Mutations in an antibody Fv designed against ribosomal protein uL6

A phenylalanine on a loop was the most distinctive residue of the site on the target, large ribosomal subunit protein uL6. The site also included a helix bearing both polar and hydrophobic side chains, and parts of nearby strands.

Target sequence: MAYKASSIIRGMIEGVTNGFIKELNIVGVGYKAAVAGKNLNLALGFSHPVNLPIPTGITVETPKPTIIIIKGIDKEQVGQFAALIRSYKMPEPYLGKGILYKDEKIIRKAGKAAGK

Starting Fv: VH: QVQLQQSGPELVRPGASVKMSCKASGYTFTDYLMHWVKQRPGQALEWIGMIYPGAGTATLNQKFRGKATLNVDKSSNTAYMQLSSLTSEDSAVYYCARFEGALKYWGQGTTLTVSS VL: DIQMTQSPASLSASVGETVTITCRASENVYNLLTWYQQKQGKSPQLLVYNADNLAEGVPSRFSGSGSGTQFSLKINSLQPEDFGGYFCQHGYFPSSTFGGGTKLEVK

Modelled complex:
């Protein structure tokens, strides 16, 4: 099968055919996300929402206000943008609120993306 | 206690390369973006770029493409920056800083002096 | 790149005075504007994030305001420890720019 190439080549083939996906979950009363044009708007309990421009090559979906799905053909760009989003409200031990990777405690294998 | 301990001062010749480090402690290194910032004596801060240690992916200010390279070593909780083809314009203090919506925790800075 | 124009570049004031420092962005950065304080020879310290949110431990005499392209940092009733450098930064990634800085000096 063509998709059994080396890890680097496999990652490139997977990016072209399927795209890379990261999912973030938002925990906290009143915390939510919405896509507005070219921006991702995050309501995180600050005085105003955080408005993040969506980079070229990235598609963002918010199927629910508490779920952010980040897609793109460049695995590194997808990961970098997901990390940026999460950084605006890191999970705190005392409150339990924040933005989390869906499966961030699970080590993932790519291709059919399972988290590690 | 969140701490960022940077490597010591460097004195180097023009044309050489230098690699400086930023050792993180007191938090989960792979969960937060690390930023790098340049400051020449008496001058403004200049953003170099950021790196997501979880995947090792970096975004650089276009001004520093070809000049700076950002890496991490997850096993030692250390971020690295290499500067190449050094000139006197690279003489500055360089900071690492952890991002969580803003640059909240800063290293003490590494002073680089290029030939004098 | 989005340019940040910070003014004034230097400012002399007495303890007890109120001062205002401004930053103007060349393009809309929404509320993604951060203020830092930097004492001479020290690392920057976070003062205000997202334009108007005080960082933990920052005295209430500091306040930030603004959105879009125009931002201000106000310091009411200056204290001796407030003299030093001040910088703004826009966080409209994937790029970021600091303002040119303001030296706040005792008169």

All structures and outcomes were computed rather than measured, so every statement about binding is a prediction drawn from a modeled interface. Numbering runs sequentially along each chain. Binder residues are marked VH or VL, and residues without a chain label belong to the target.

1. With the CDR-L2 mutations VL N50R, D52N and N53S, the design ranked about the same as the start, which was retained. VL Arg50 rested against Phe46, which the asparagine had only grazed, but VL Tyr49 lost its contact with that ring. VL Asn52 did not keep the aspartate's hydrogen bond to Ser47, and VL Ser53 made no lasting contact. Gains and losses on this target loop may have canceled out.

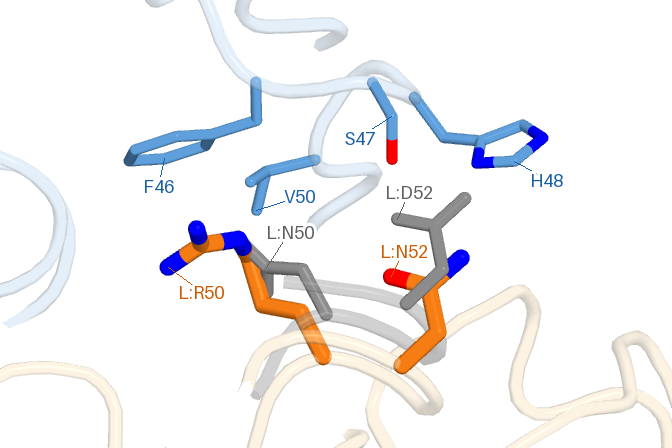
VL D52N and N50R near Phe46, Ser47, His48 and Val50, with old side chains in gray, new ones in orange and target residues in blue. Dashes in these pictures mark polar contacts in a single prediction; the text counts only contacts that most of the models share.

2. VH T57S and G101R, together with VL F93Y, ranked far higher and gave the best design so far. In CDR-H3, VH Arg101 kept the glycine's main-chain hydrogen bond with Ser87 and laid its long side chain against Phe46 and Tyr88. VH Ser57 in CDR-H2 stayed against Glu76 and added hydrogen bonds to the Glu76 backbone and, through its own backbone, to Gln80. VL Tyr93 in CDR-L3 touched Leu84 as the phenylalanine had. Elsewhere, VL Leu32 reached Leu52, while VH Asp31 kept only its salt bridge to Arg86. Covering aromatic surface that glycine could not reach plausibly helped, although no mutation was tested alone.

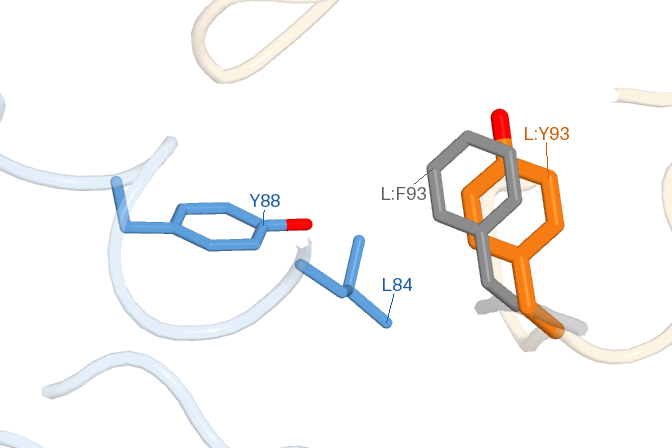
VL F93Y beside Leu84 and Tyr88.

3. The combination of VH Y52F, VH F99I and VL D52P ranked far worse and was discarded. The variant could not be placed reliably on the target, so only the earlier contacts offered clues. VH Tyr52 had lain along Gly79, Gln80 and Ala83 and hydrogen-bonded to Tyr101, which a phenylalanine side chain cannot do. VH Phe99 had covered Leu84, Ser87 and Tyr88, and VL Asp52 had bonded to Ser47 and His48. Any of these could have been disrupted.

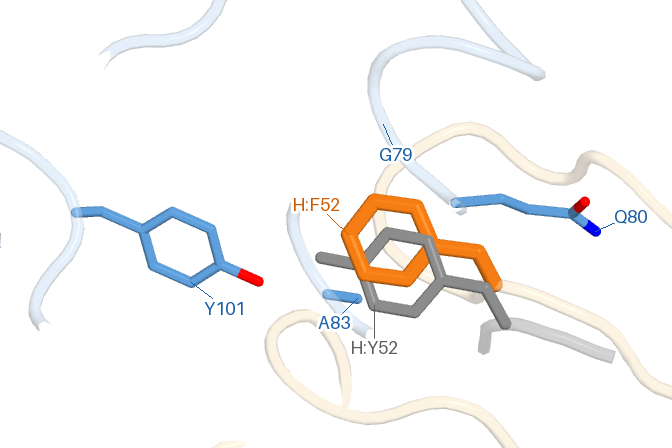
VH Y52F with Gly79, Gln80, Ala83 and Tyr101.

4. VH L33F, VH R101A and VL Y93H ranked far lower and were not kept. No dependable model of the complex emerged. Alanine is too short to replace the arginine against Phe46 and Tyr88, and histidine offers Leu84 a smaller, more polar ring than tyrosine. Phenylalanine may also have crowded Ala83 and Leu84, where VH Leu33 of CDR-H1 had fitted.

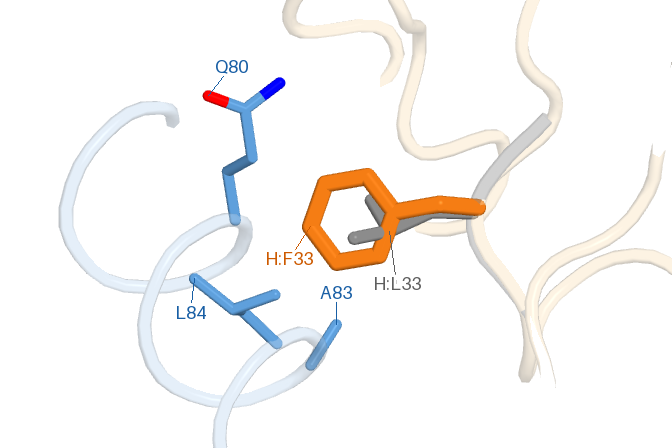
VH L33F, laid onto the earlier design's pose, near Gln80, Ala83 and Leu84.

5. A variant carrying VH F99L, VL N53D and VL Y92E ranked far worse and was dropped. Its position on the target was uncertain. The mutations removed the aromatic ring that had covered Leu84, Ser87 and Tyr88, replaced an asparagine hydrogen-bonded to Ser47, and put a charge where VL Tyr92 had met the nonpolar Pro53. Poorer hydrophobic packing was one possible cause.

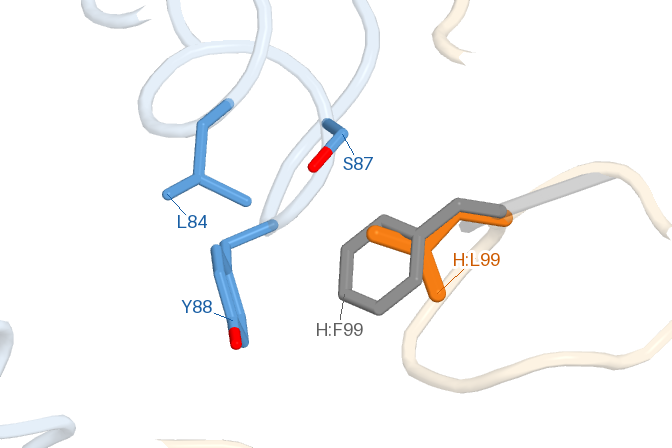
VH F99L, superposed on the earlier design's pose, with Leu84, Ser87 and Tyr88.

6. VH A55E with VL D52G and N53D ranked higher, and all three were carried forward. VH Ala55 in CDR-H2 had scarcely reached Glu76, whereas the longer, acidic glutamate formed a salt bridge with Lys22. VL Gly52 gave up the hydrogen bonds to Ser47 and His48, but VL Asp53 now bonded to His48 and leaned on Ser47, the asparagine's former partner. VL Tyr49 left Phe46. The new charge pair may have outweighed these losses, or the rearranged CDR-L2 may itself have helped.

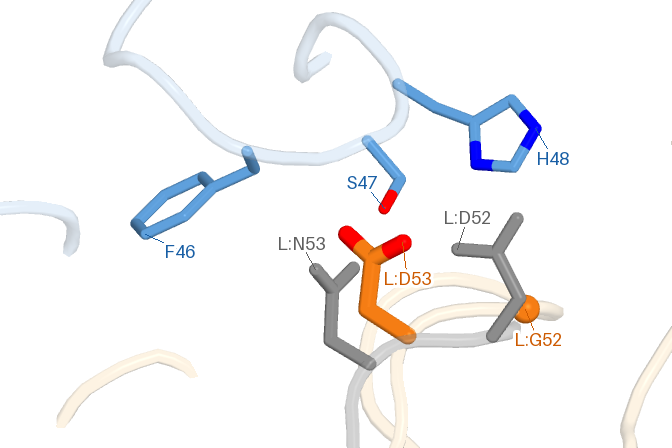
VL N53D and D52G beside Phe46, Ser47 and His48.

7. After VH D31N, L33F and R101L, the design ranked far lower, and the round 6 design stood. Neutral VH Asn31 lost the salt bridge to Arg86 and touched Met90 instead. VH Leu101 still covered Phe46 and Tyr88 but lacked the main-chain bond with Ser87. VH Phe33 spread beyond Leu84 to Gln80 and Ala83, while VH Phe99 lost Leu84 and VH Tyr52 lost Gly79, suggesting that the added bulk displaced its neighbors.

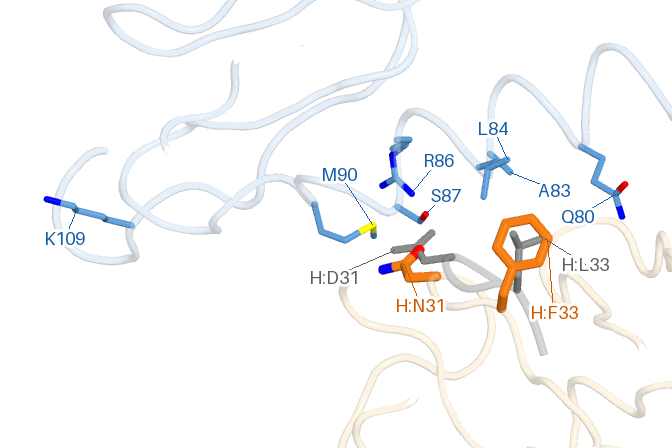
VH L33F and D31N among target residues including Gln80, Ala83, Leu84, Arg86 and Met90.

8. VH D31R alone left the ranking essentially unchanged and was not adopted. The arginine exchanged the salt bridge with Arg86 for one with Glu104. It also lay against Arg86 and bonded to it through the backbone, at the cost of bringing positive charges together. VL Tyr30 lost its hydrogen bond to Asn39. With both a basic and an acidic target residue in reach, this position apparently accepted either charge.

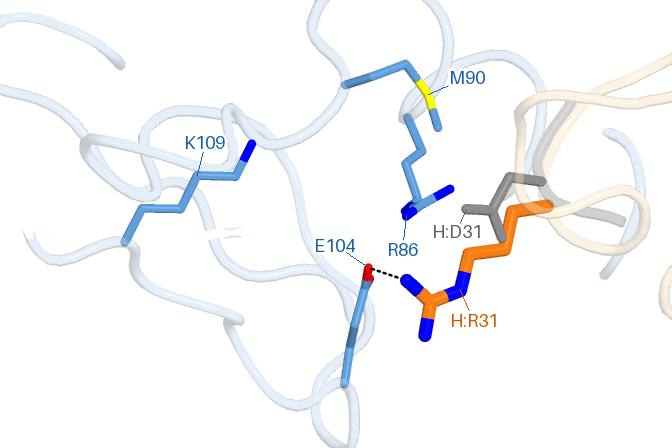
VH D31R with Arg86, Met90, Glu104 and Lys109.

9. VH M50Y, VL Y30H and VL D53N together ranked far worse and were set aside. VH Tyr50 in CDR-H2 pressed against Gln80 and hydrogen-bonded to it, where methionine had made only marginal contact. VH Ser57 also gained a bond to Gln80, but VL Tyr93 lost the one it had by then acquired. VL His30 in CDR-L1 preserved the contacts with Asn39 and Asn51, and VL Asn53 bonded to Ser47 in place of His48. Competition for Gln80 or the loss of His48 may have mattered, but the contacts did not clearly explain so large a drop.

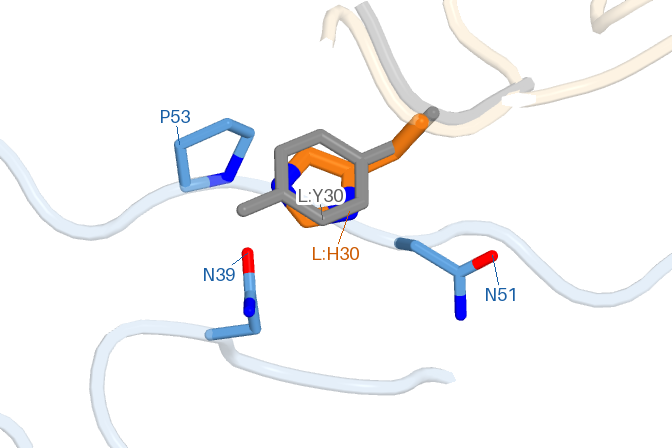
VL Y30H near Asn39, Asn51 and Pro53.

10. The single CDR-H2 mutation VH A58G ranked lower, so alanine stayed. Both residues merely brushed Gln80. However, VL Tyr93 lost its contacts with Pro55 and Gln80, including the hydrogen bond, while VL Asp53 gained a bond to Ser47. The effect was probably indirect, perhaps through a more flexible backbone beside Gln80.

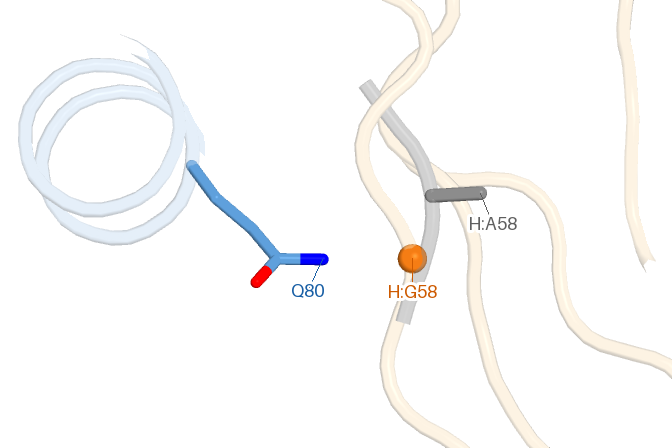
VH A58G next to Gln80.

11. With VH E100D, VL Y92I and VL Y93I, the design ranked far lower and was rejected. VL Tyr93 had nestled among Pro55, Gln80, Phe81 and Leu84 and bonded to Gln80, whereas the shorter, branched isoleucine made no persistent contact. VL Ile92 still met Pro53, and VH Asp100 in CDR-H3 lost the glutamate's contact with Met90. Vacating the patch under VL Tyr93 seemed the likeliest cause, though it was not isolated.

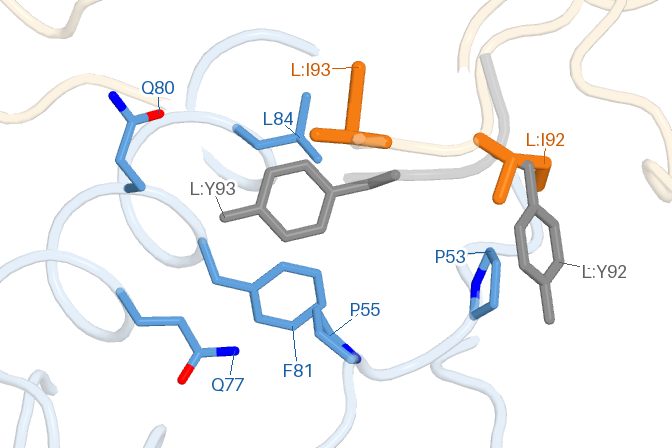
VL Y93I and Y92I with Pro53, Pro55, Gln77, Gln80, Phe81 and Leu84.

12. On its own, VL Y93R ranked far worse, and tyrosine was retained. The complex could no longer be modeled with confidence, and here the loss traced to one position. A flexible, charged side chain presumably could not replace a ring that both covered the nonpolar Pro55, Phe81 and Leu84 and presented a hydroxyl to Gln80.

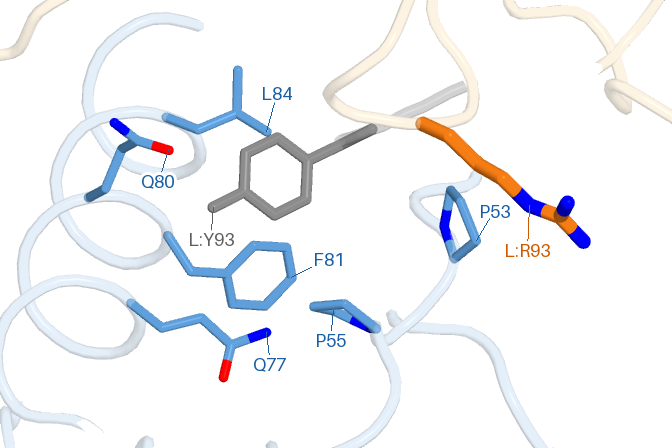
VL Y93R, laid onto the earlier design's pose, near Pro55, Gln80, Phe81 and Leu84.

13. VH Y32F, VH M50E and VL N50T ranked far below the best design so far and were discarded. VH Phe32 in CDR-H1 kept the contact with Met90, VH Glu50 only skimmed Gln80 as methionine had, and VL Thr50 lost faint contacts with Val50 and Tyr88. These direct changes explained little. Elsewhere, VL Tyr93 separated from Gln80 and VL Asp53 switched its hydrogen bond from His48 to Ser47. An unpaired charge at VH position 50 may have unsettled the interface.

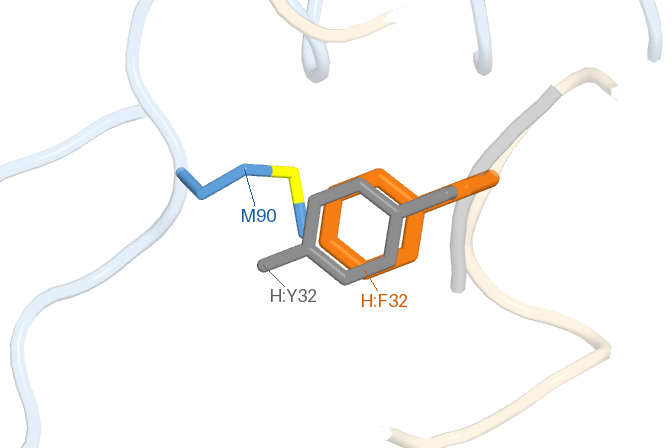
VH Y32F beside Met90.

14. The set VH Y52L, VH R101K and VL Y30R ranked far worse and went no further. VH Leu52 still touched Gln80 and Ala83 but lost Gly79 and the hydrogen bond to Tyr101. VH Lys101 reproduced the arginine's contacts. VL Arg30 kept the bond to Asn39 and extended to Pro53, while VL Tyr92 lost Pro53 and VL Tyr93 lost Leu84. Both the missing VH tyrosine and the disturbed CDR-L3 could have contributed.

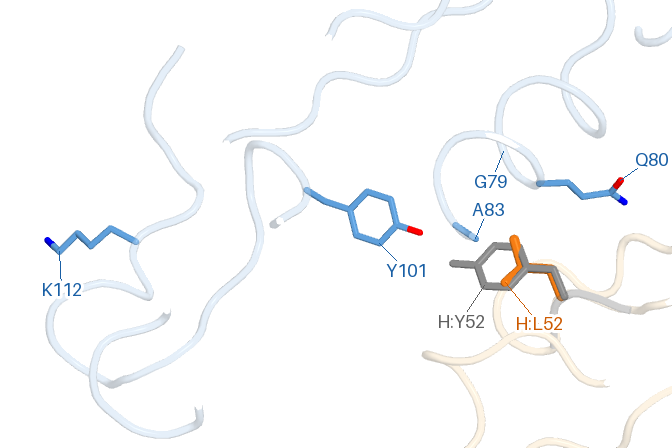
VH Y52L with Gly79, Gln80, Ala83, Tyr101 and Lys112.

15. VL Y92F ranked better and became the best design so far. The tyrosine had rested on Pro53, whereas the phenylalanine only lightly touched Leu84 and Tyr88, so its own contacts did not explain the gain. Elsewhere, VH Met50 settled against Gln80, VH Ser57 added a hydrogen bond to it, and VL Asp53 closed on His48, although VH Glu100 left Met90. Removing the hydroxyl may have let the whole Fv seat more closely.

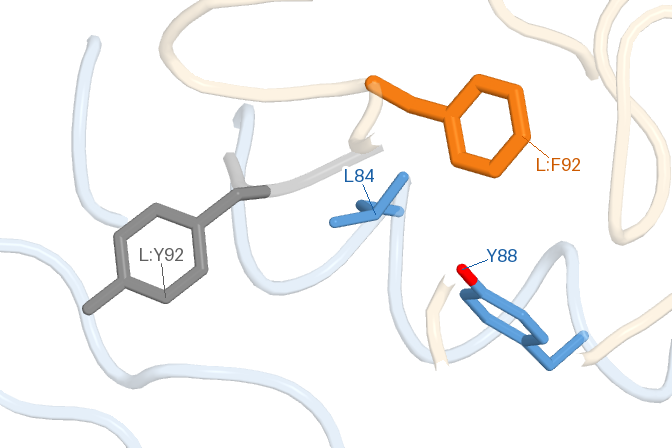
VL Y92F near Leu84 and Tyr88, with the old binder laid onto the new pose.

16. VL P94K ranked level with the round 15 design, which was kept. The CDR-L3 proline had contacted Pro55, whereas the lysine lay against Gln77, which VL Tyr93 now also reached. The exchange appeared to be an even one.

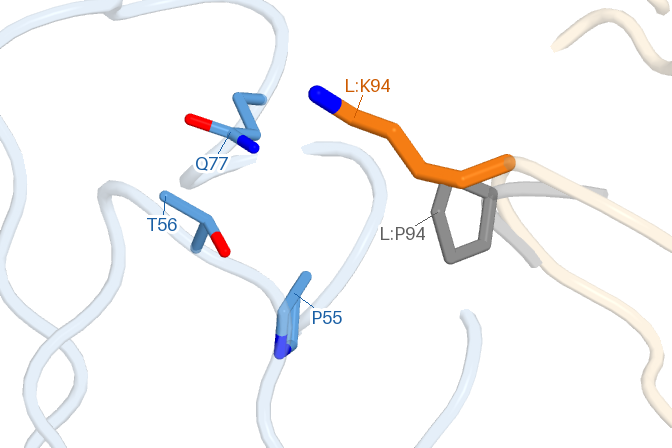
VL P94K with Pro55, Thr56 and Gln77.

17. VH E100S, VH A102G and VL G52D ranked far lower and were not carried forward. Neither VH position had much target contact before or after, but VH Arg101 between them lost its main-chain bond with Ser87 and approached the like-charged Lys89. Its neighbors may therefore have supported the shape of CDR-H3. VL Asp52 took over the hydrogen bond to His48, and VL Asp53 shifted from His48 to bond with Ser47.

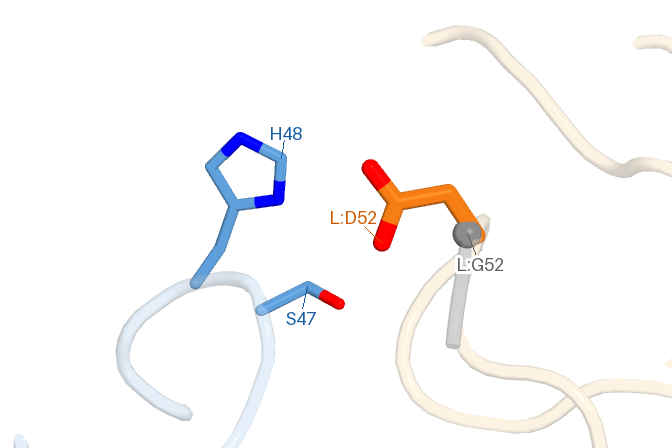
VL G52D beside Ser47 and His48.

The best design overall came from round 15. It ranked far higher than the start, had a confidently predicted interface, and carried VH A55E, T57S and G101R with VL D52G, N53D, Y92F and F93Y.

Final Fv: VH: QVQLQQSGPELVRPGASVKMSCKASGYTFTDYLMHWVKQRPGQALEWIGMIYPGEGSATLNQKFRGKATLNVDKSSNTAYMQLSSLTSEDSAVYYCARFERALKYWGQGTTLTVSS VL: DIQMTQSPASLSASVGETVTITCRASENVYNLLTWYQQKQGKSPQLLVYNAGDLAEGVPSRFSGSGSGTQFSLKINSLQPEDFGGYFCQHGFYPSSTFGGGTKLEVK

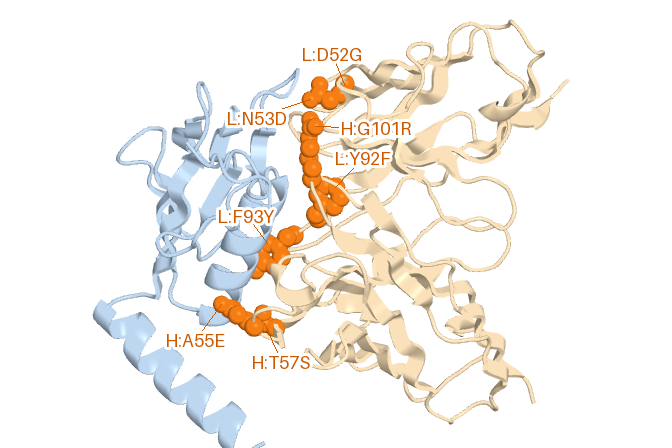
The final complex, with the target in pale blue, the binder in pale orange and side chains that differ from the start as orange spheres.

The predictions favored a binder that covered the target helix from Glu76 to Tyr88 with hydrophobic side chains while supplying hydrogen bonds to Gln80. The clearest preference was for tyrosine at VL 93, against Pro55, Gln80, Phe81 and Leu84, with phenylalanine preferred over tyrosine at VL 92. VH Leu33, Tyr52 and Phe99 completed this cover, with VH Tyr52 also bonding to Tyr101, and the small polar VH Ser57 and Thr59 engaged Gln80. Around this core, the higher-ranked designs had a long side chain at VH 101 over Phe46 and Tyr88 with its backbone bonded to Ser87, an acid at VH 55 for Lys22, and aspartate at VL 53 for His48 beside glycine at VL 52. Either aspartate or arginine served at VH 31.

The predictions disfavored arginine at VL 93 and glycine at VH 58, each tested alone. On the weaker evidence of combined mutations, they also argued against replacing VH Tyr52 or Phe99, adding bulk at VH 33, adding bulk or charge at VH 50, and shortening the residues flanking VH Arg101.